# Side-chain swaps in a nanobody against a DUF6129 protein

The starting design is a 117-residue nanobody that faces a DUF6129 domain-containing protein from Rhodocyclales with all three binding loops, chiefly CDR2. All structures and outcomes here are computed, and none has been checked by experiment.

Target sequence: MIEAALLAKVMGQVSSRPQIADDELVRHLRATFPGVHFSVCSDDDMPPKLPAAAGNDYCRLYYVDSGDHCLKLTTDAAAATGLVVALCDQDEP

Starting nanobody: QVQLQESGGGLVQAGGSLRLSCKASGIILSNNLNTWYRQAPGKERELVALITIRDLPLTVDSVKGRFTISRDNVQNTVYLEMNNLKPEDTAVYYCNARNGKRKLDYWGQGTQVTVSS

Backbone model:
Amino acid sequence: MIEAALLAKVMGQVSSRPQIADDELVRHLRATFPGVHFSVCSDDDMPPKLPAAAGNDYCRLYYVDSGDHCLKLTTDAAAATGLVVALCDQDEP
Amino acid sequence: QVQLQESGGGLVQAGGSLRLSCKASGIILSNNLNTWYRQAPGKERELVALITIRDLPLTVDSVKGRFTISRDNVQNTVYLEMNNLKPEDTAVYYCNARNGKRKLDYWGQGTQVTVSS
């Protein structure tokens, strides 16, 4: 079960750290929201028509039901055990 | 020139297994999003599985962990391993490679999978 309030908190954590490295972001999110699976990728690395659960200028979030080697995308927040965080491109140094 | 060539489809009895391959030339698959789609007659094409540039595999709930996507970067080939096949899995399966920055899609011609009871 992933609640809507969690989505907003995750997006806030991403937006406050726009230049964070992906592996550091994953460690931060796991520490901040224990018991939730997190995977990070680029927004460019997701199919363009795949509906996101939430998004802002910094990221799009997708529900997943986590497994061993193969995460399952879901649109059902009650079945979700984690999130894919697809990072949007920002102005880069 | 870019080419994606699917293979491994065919006729299989329910409960059986198949492994689809999509071999690429003219692009490096690991620099692209790689996706398997399927389309049954009279239905819209649907996403089945994807593997990201960072090697994150994702499947859709409708295949319920029966399908596994993987990529062999040496062979420049993406695979879809399909187990416990059901008649509702009958479709033409297409591989897609997408360069998200250039918004370019490359498609294979498809391979037929038919699951009989």

Residues are numbered sequentially along each chain, without an antibody scheme. The binder's Leu33, Leu50, Thr52, Ile53 and Arg98 gather around the target loop from Asp45 to Pro48. Its Leu56 lies against target Ser39, and its Leu58 against target Leu71, Leu73 and Val84. Binder Thr59 and Asp61 pair backbone to backbone with the target's Leu71–Leu73 stretch. Salt bridges join binder Arg54 to target Asp22, and binder Lys101 to target Asp44 and Asp89.

Each step makes one swap in the running best, initially the starting design.

## Gly100→Arg

The binder's Gly100, in CDR3, only grazes target Asp44. What does a positive charge do here? The variant comes out behind in the prediction, and no reliable pose emerges. The loop may need glycine's flexibility or small size more than another charge.

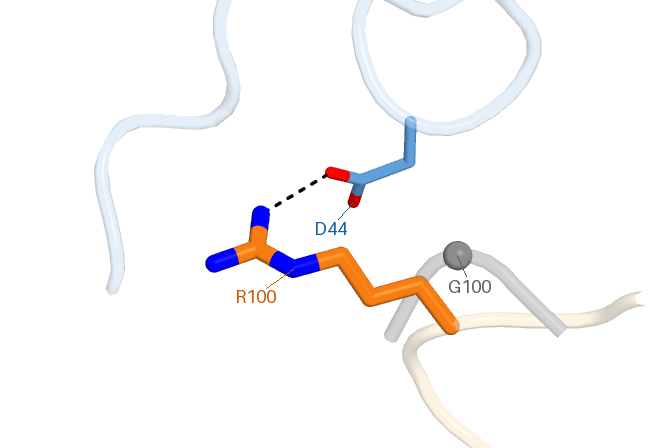
Gly100→Arg near target Asp44, with the old side chain in gray, the new one in orange and target residues in blue, as in all the close-ups. Here and below, any dashes link polar atoms that lie close in one sampled model; a bond that most other predictions lack is treated as absent in the text.

## Arg54→His

In the binder's CDR2, Arg54 forms a salt bridge with target Asp22. Can histidine fill that role? Predicted affinity decreases, and the complex has no dependable arrangement. Histidine is shorter and mostly uncharged at neutral pH, so it probably cannot sustain the bridge.

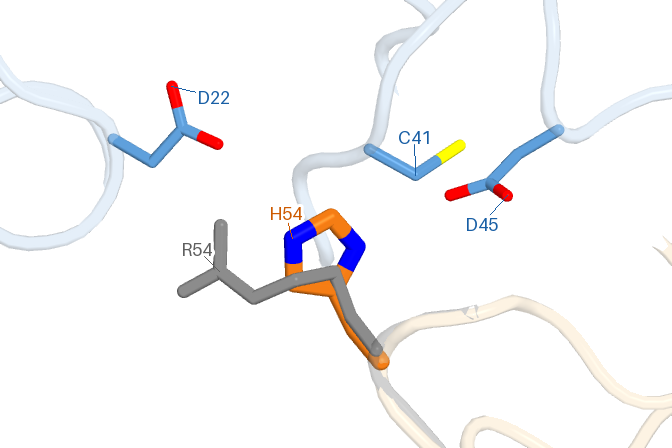
Arg54→His with target Asp22, Cys41 and Asp45.

## Leu33→His

The binder's Leu33, in CDR1, rests against target Asp45, Met46 and Pro47. How does a polar ring fare there? It is predicted to impair binding severely, leaving the pose uncertain. The methionine and proline likely suit a nonpolar neighbour better.

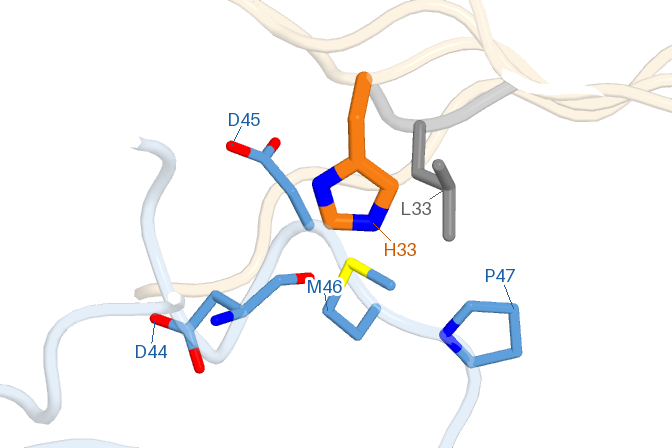
Leu33→His with target Asp44, Asp45, Met46 and Pro47.

## Leu56→Ser

Binder Leu56, in CDR2, touches Ser39 on a target strand. What happens when serine faces serine? The modelled interaction gets much weaker, with no trustworthy placement. A small hydroxyl side chain presumably cannot replace the surface that leucine covers.

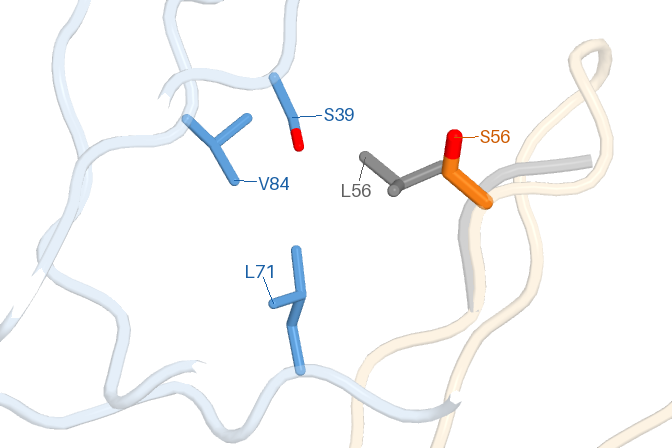
Leu56→Ser, overlaid on the earlier design's pose, with target Ser39, Leu71 and Val84.

## Ile53→Thr

The binder's Ile53, also in CDR2, leans on target Asp45. Does a similarly branched residue with a hydroxyl change anything? This design is predicted to bind more tightly and becomes the running best. Thr53 still packs against Asp45 and now hydrogen-bonds to it through both backbone and side chain. The likely gain comes from giving a carboxylate polar partners where it had hydrocarbon.

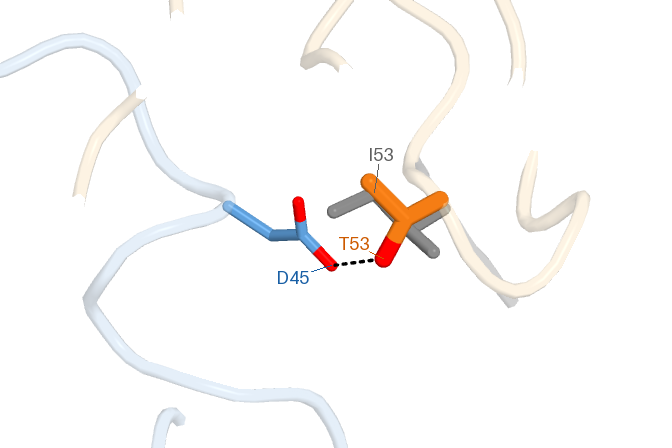
Ile53→Thr with target Asp45.

## Leu56→Tyr

With Thr53 in place, binder Leu56 still meets target Ser39. Would a large aromatic side chain serve? The variant comes out far behind in the prediction and finds no convincing pose. Since serine also lost ground, the site may need leucine's particular size and shape.

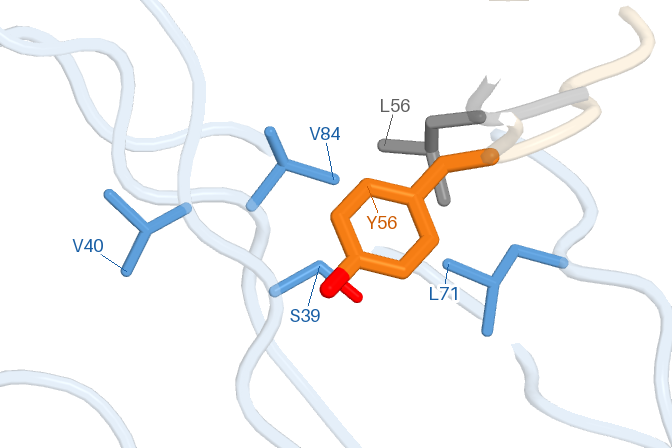
Leu56→Tyr with target Ser39, Val40, Leu71 and Val84.

## Thr53→Trp

Binder Thr53 both packs against target Asp45 and hydrogen-bonds to it. What does tryptophan offer instead? Predicted affinity decreases sharply, and the binder cannot be placed with confidence. The bulky indole removes the hydroxyl and may crowd the target loop.

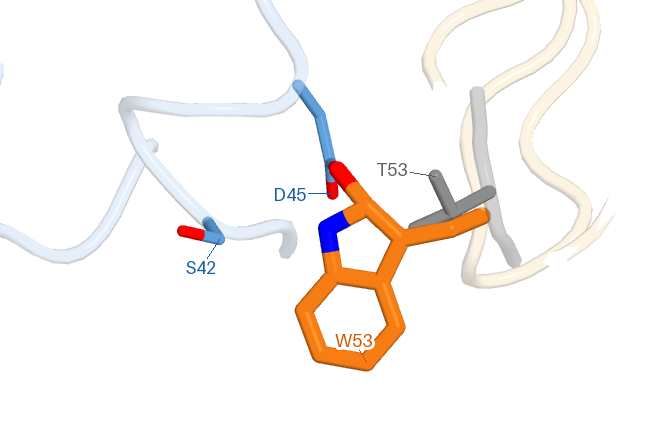
Thr53→Trp with target Ser42 and Asp45.

## Leu56→His

Could histidine, between serine and tyrosine in size, replace binder Leu56 against target Ser39? The design is predicted to bind far more weakly, again without a settled pose. Intermediate size seems insufficient when the side chain is flat and polar.

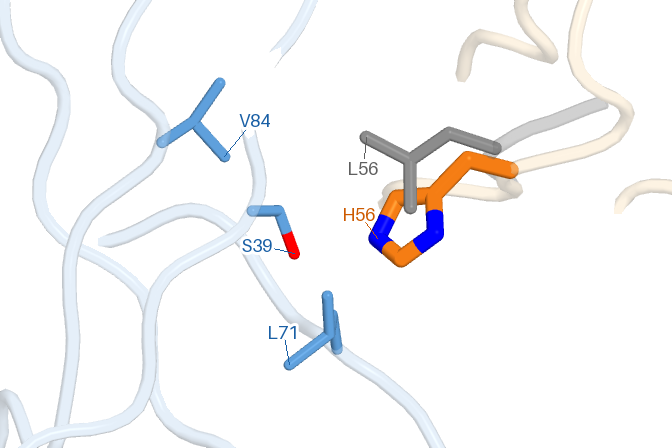
Leu56→His with target Ser39, Leu71 and Val84.

## Thr53→His

Histidine can donate a hydrogen bond, as binder Thr53 does to target Asp45. Are the two interchangeable? The modelled interaction gets much weaker, and no clear binding arrangement appears. The ring probably cannot put its donor where the compact threonine does.

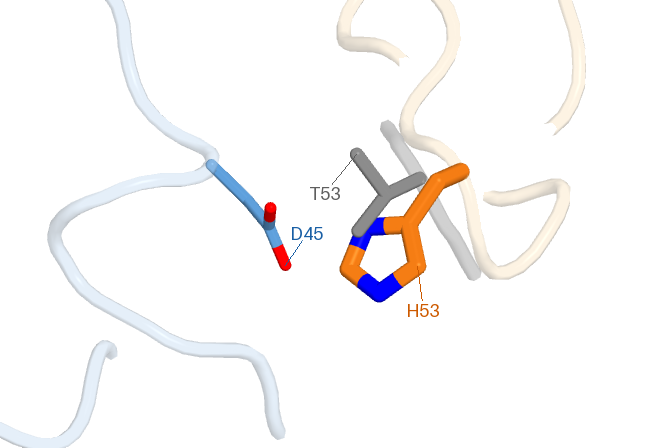
Thr53→His with target Asp45.

## Leu56→Gly

What if binder Leu56, lying against target Ser39, loses its side chain altogether? This is predicted to impair binding heavily, and the pose is unresolved. Glycine removes the packing and loosens the backbone, either of which could matter.

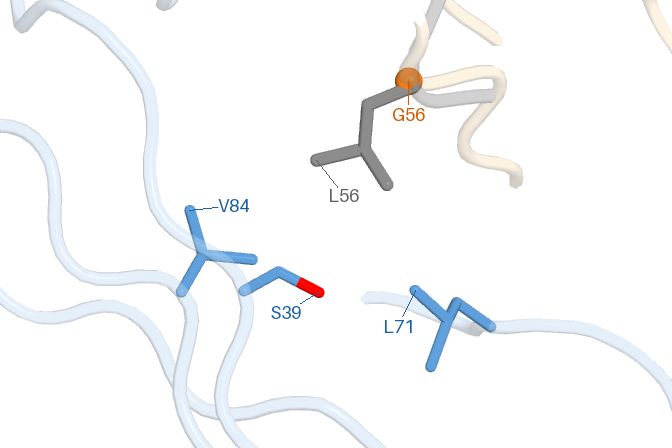
Leu56→Gly, overlaid on the earlier design's pose, with target Ser39, Leu71 and Val84.

## Arg98→Val

The binder's Arg98, in CDR3, lies along target Pro48 without forming a salt bridge to the target. Is a small nonpolar residue enough? Predicted affinity decreases steeply, with no credible pose. Valine may be too short to reach the proline, though losing a positive charge near an acidic loop could also contribute.

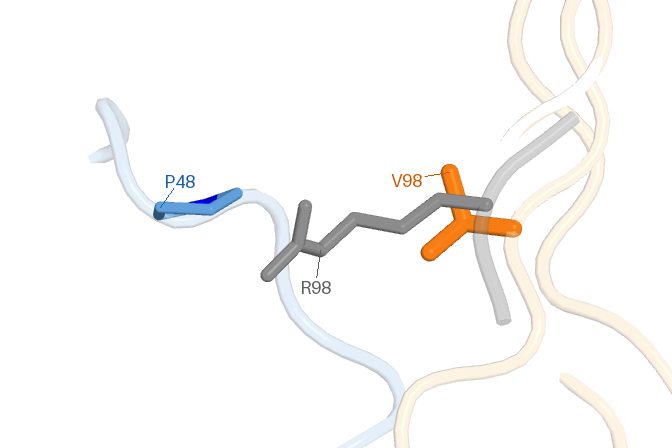
Arg98→Val with target Pro48.

## Thr52→Asn

Binder Thr52, in CDR2, packs against target Asp45. What difference does an amide make? The variant comes out ahead in the prediction and takes over as the running best, carrying Asn52 and Thr53. Asn52 keeps the packing and adds a hydrogen bond to the backbone of Asp45. Nearby, binder Arg54 gains contact with target Cys41, binder Leu56 with target Val84, and binder Leu58 with target Met46. The new bond may seat the whole loop more snugly.

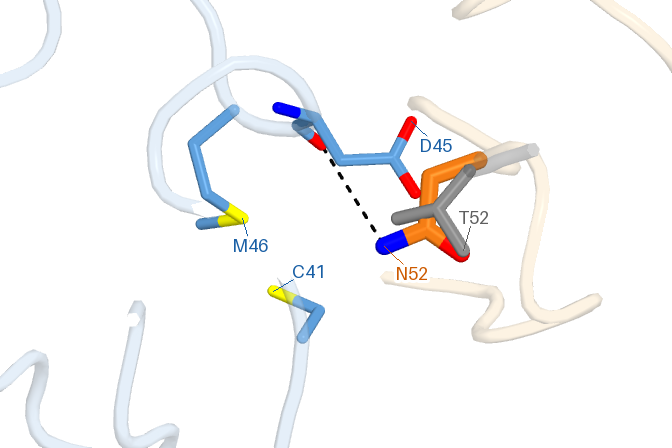
Thr52→Asn with target Cys41, Asp45 and Met46.

## Leu33→Ser

Binder Leu33 still covers target Asp45, Met46 and Pro47. Does a small polar residue suit this spot? The modelled interaction gets far weaker, and the placement becomes unreliable. Serine and histidine differ greatly in size, so their shared cost is probably the loss of nonpolar packing.

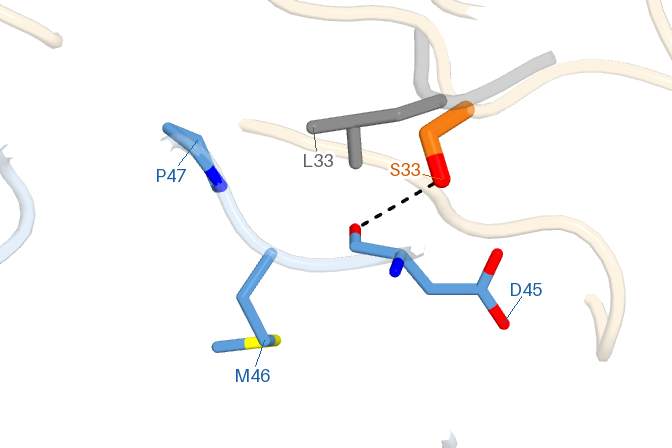
Leu33→Ser with target Asp45, Met46 and Pro47.

## Asn32→Phe

The binder's Asn32, in CDR1, has no lasting contact with the target. Does phenylalanine find one? Predicted affinity is about unchanged, so the running best keeps Asn32. Phe32 makes no steady contact either. Binder Gly100 and Lys101 gain backbone hydrogen bonds to target Asp44, but why these bring no advantage is unclear.

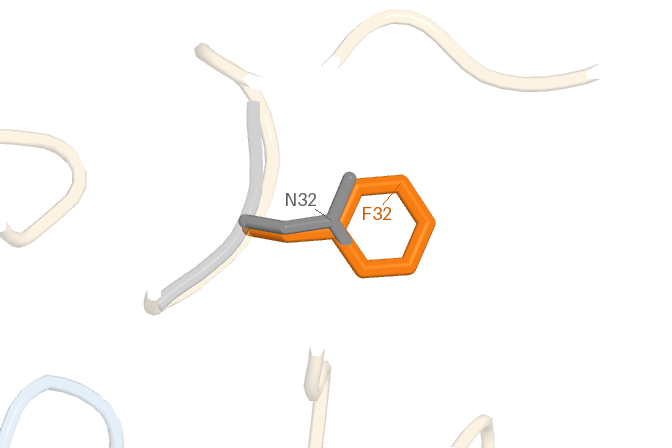
Asn32→Phe, with no target residue close enough to be drawn.

## Thr53→His beside Asn52

Binder Thr53 now hydrogen-bonds to target Asp45 alongside Asn52. How does histidine behave with this new neighbour? The design is predicted to bind much more weakly. His53 still touches Asp45, but the hydrogen bonds from position 53 vanish, as does the one from Asn52 to the target backbone. The ring apparently disturbs its neighbour too.

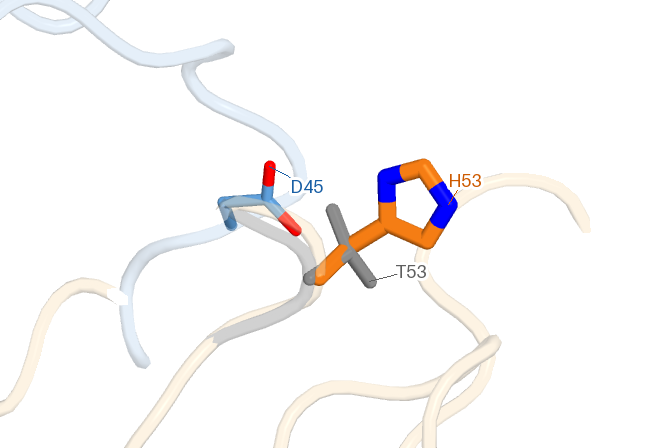
Thr53→His with target Asp45.

## Asn31→Arg

Binder Asn31, in CDR1, makes no persistent target contact. Does a long, positive side chain matter here? The variant comes out about level in the prediction and is not carried forward. Arg31 also finds no regular partner, suggesting that this position lies outside the interface.

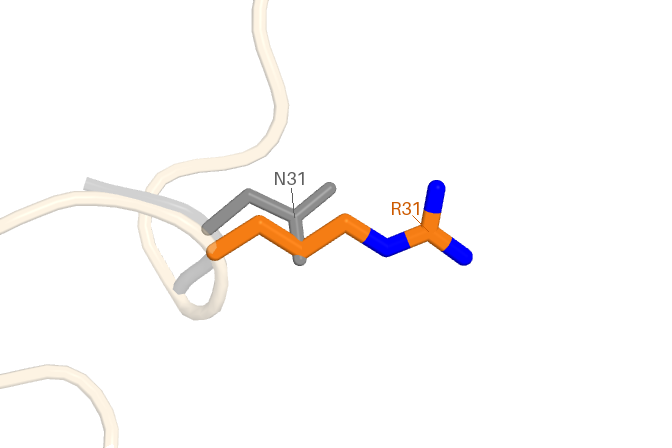
Asn31→Arg, with no target residue close enough to be drawn.

## Leu33→Met

Methionine is nonpolar, like the binder's Leu33. Can it match leucine against target Asp45, Met46 and Pro47? Predicted affinity decreases, though less than with histidine or serine. Met33 touches the same residues, so the contacts alone do not explain the loss. Its flexible, unbranched chain may fit less closely.

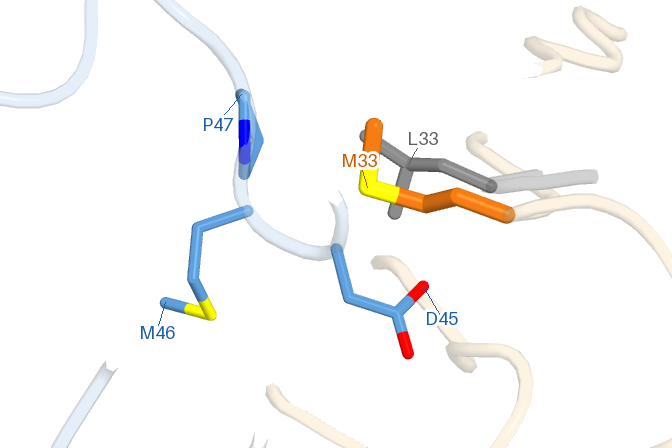
Leu33→Met with target Asp45, Met46 and Pro47.

## The resulting design

The best design overall carries Thr52→Asn + Ile53→Thr. It comes out far ahead of the start in the prediction, with moderate confidence in the modelled interface.

Final nanobody: QVQLQESGGGLVQAGGSLRLSCKASGIILSNNLNTWYRQAPGKERELVALINTRDLPLTVDSVKGRFTISRDNVQNTVYLEMNNLKPEDTAVYYCNARNGKRKLDYWGQGTQVTVSS

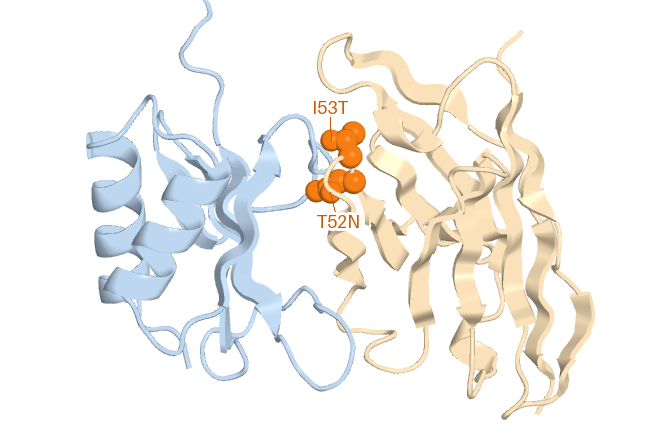
The whole final complex, with the target in pale blue, the binder in pale orange and the side chains that differ from the start as orange spheres.

## What this target wants

The predictions favor compact hydrogen-bonding residues around target Asp45: binder Asn52 for its backbone and Thr53 for its carboxylate. Large rings at position 53 are best avoided.

Around that polar centre they favor leucine, at binder position 33 against target Asp45, Met46 and Pro47, and at 56 against target Ser39 and Val84. Polar replacements at either site carry a large predicted cost, as does glycine at 56, and even methionine falls short at 33.

They also favor binder Arg54 for target Asp22, Arg98 along target Pro48, and glycine over arginine at binder position 100. The swaps tried at binder positions 31 and 32 make little difference.

The rest of the final interface goes untested by swaps. Binder Leu47 and Leu50 cover target Pro47, while binder Leu58 meets target Met46, Leu71, Leu73 and Val84. Binder Thr59 pairs with the backbone of target Leu71 and Leu73, and binder Lys101 forms a salt bridge with target Asp44.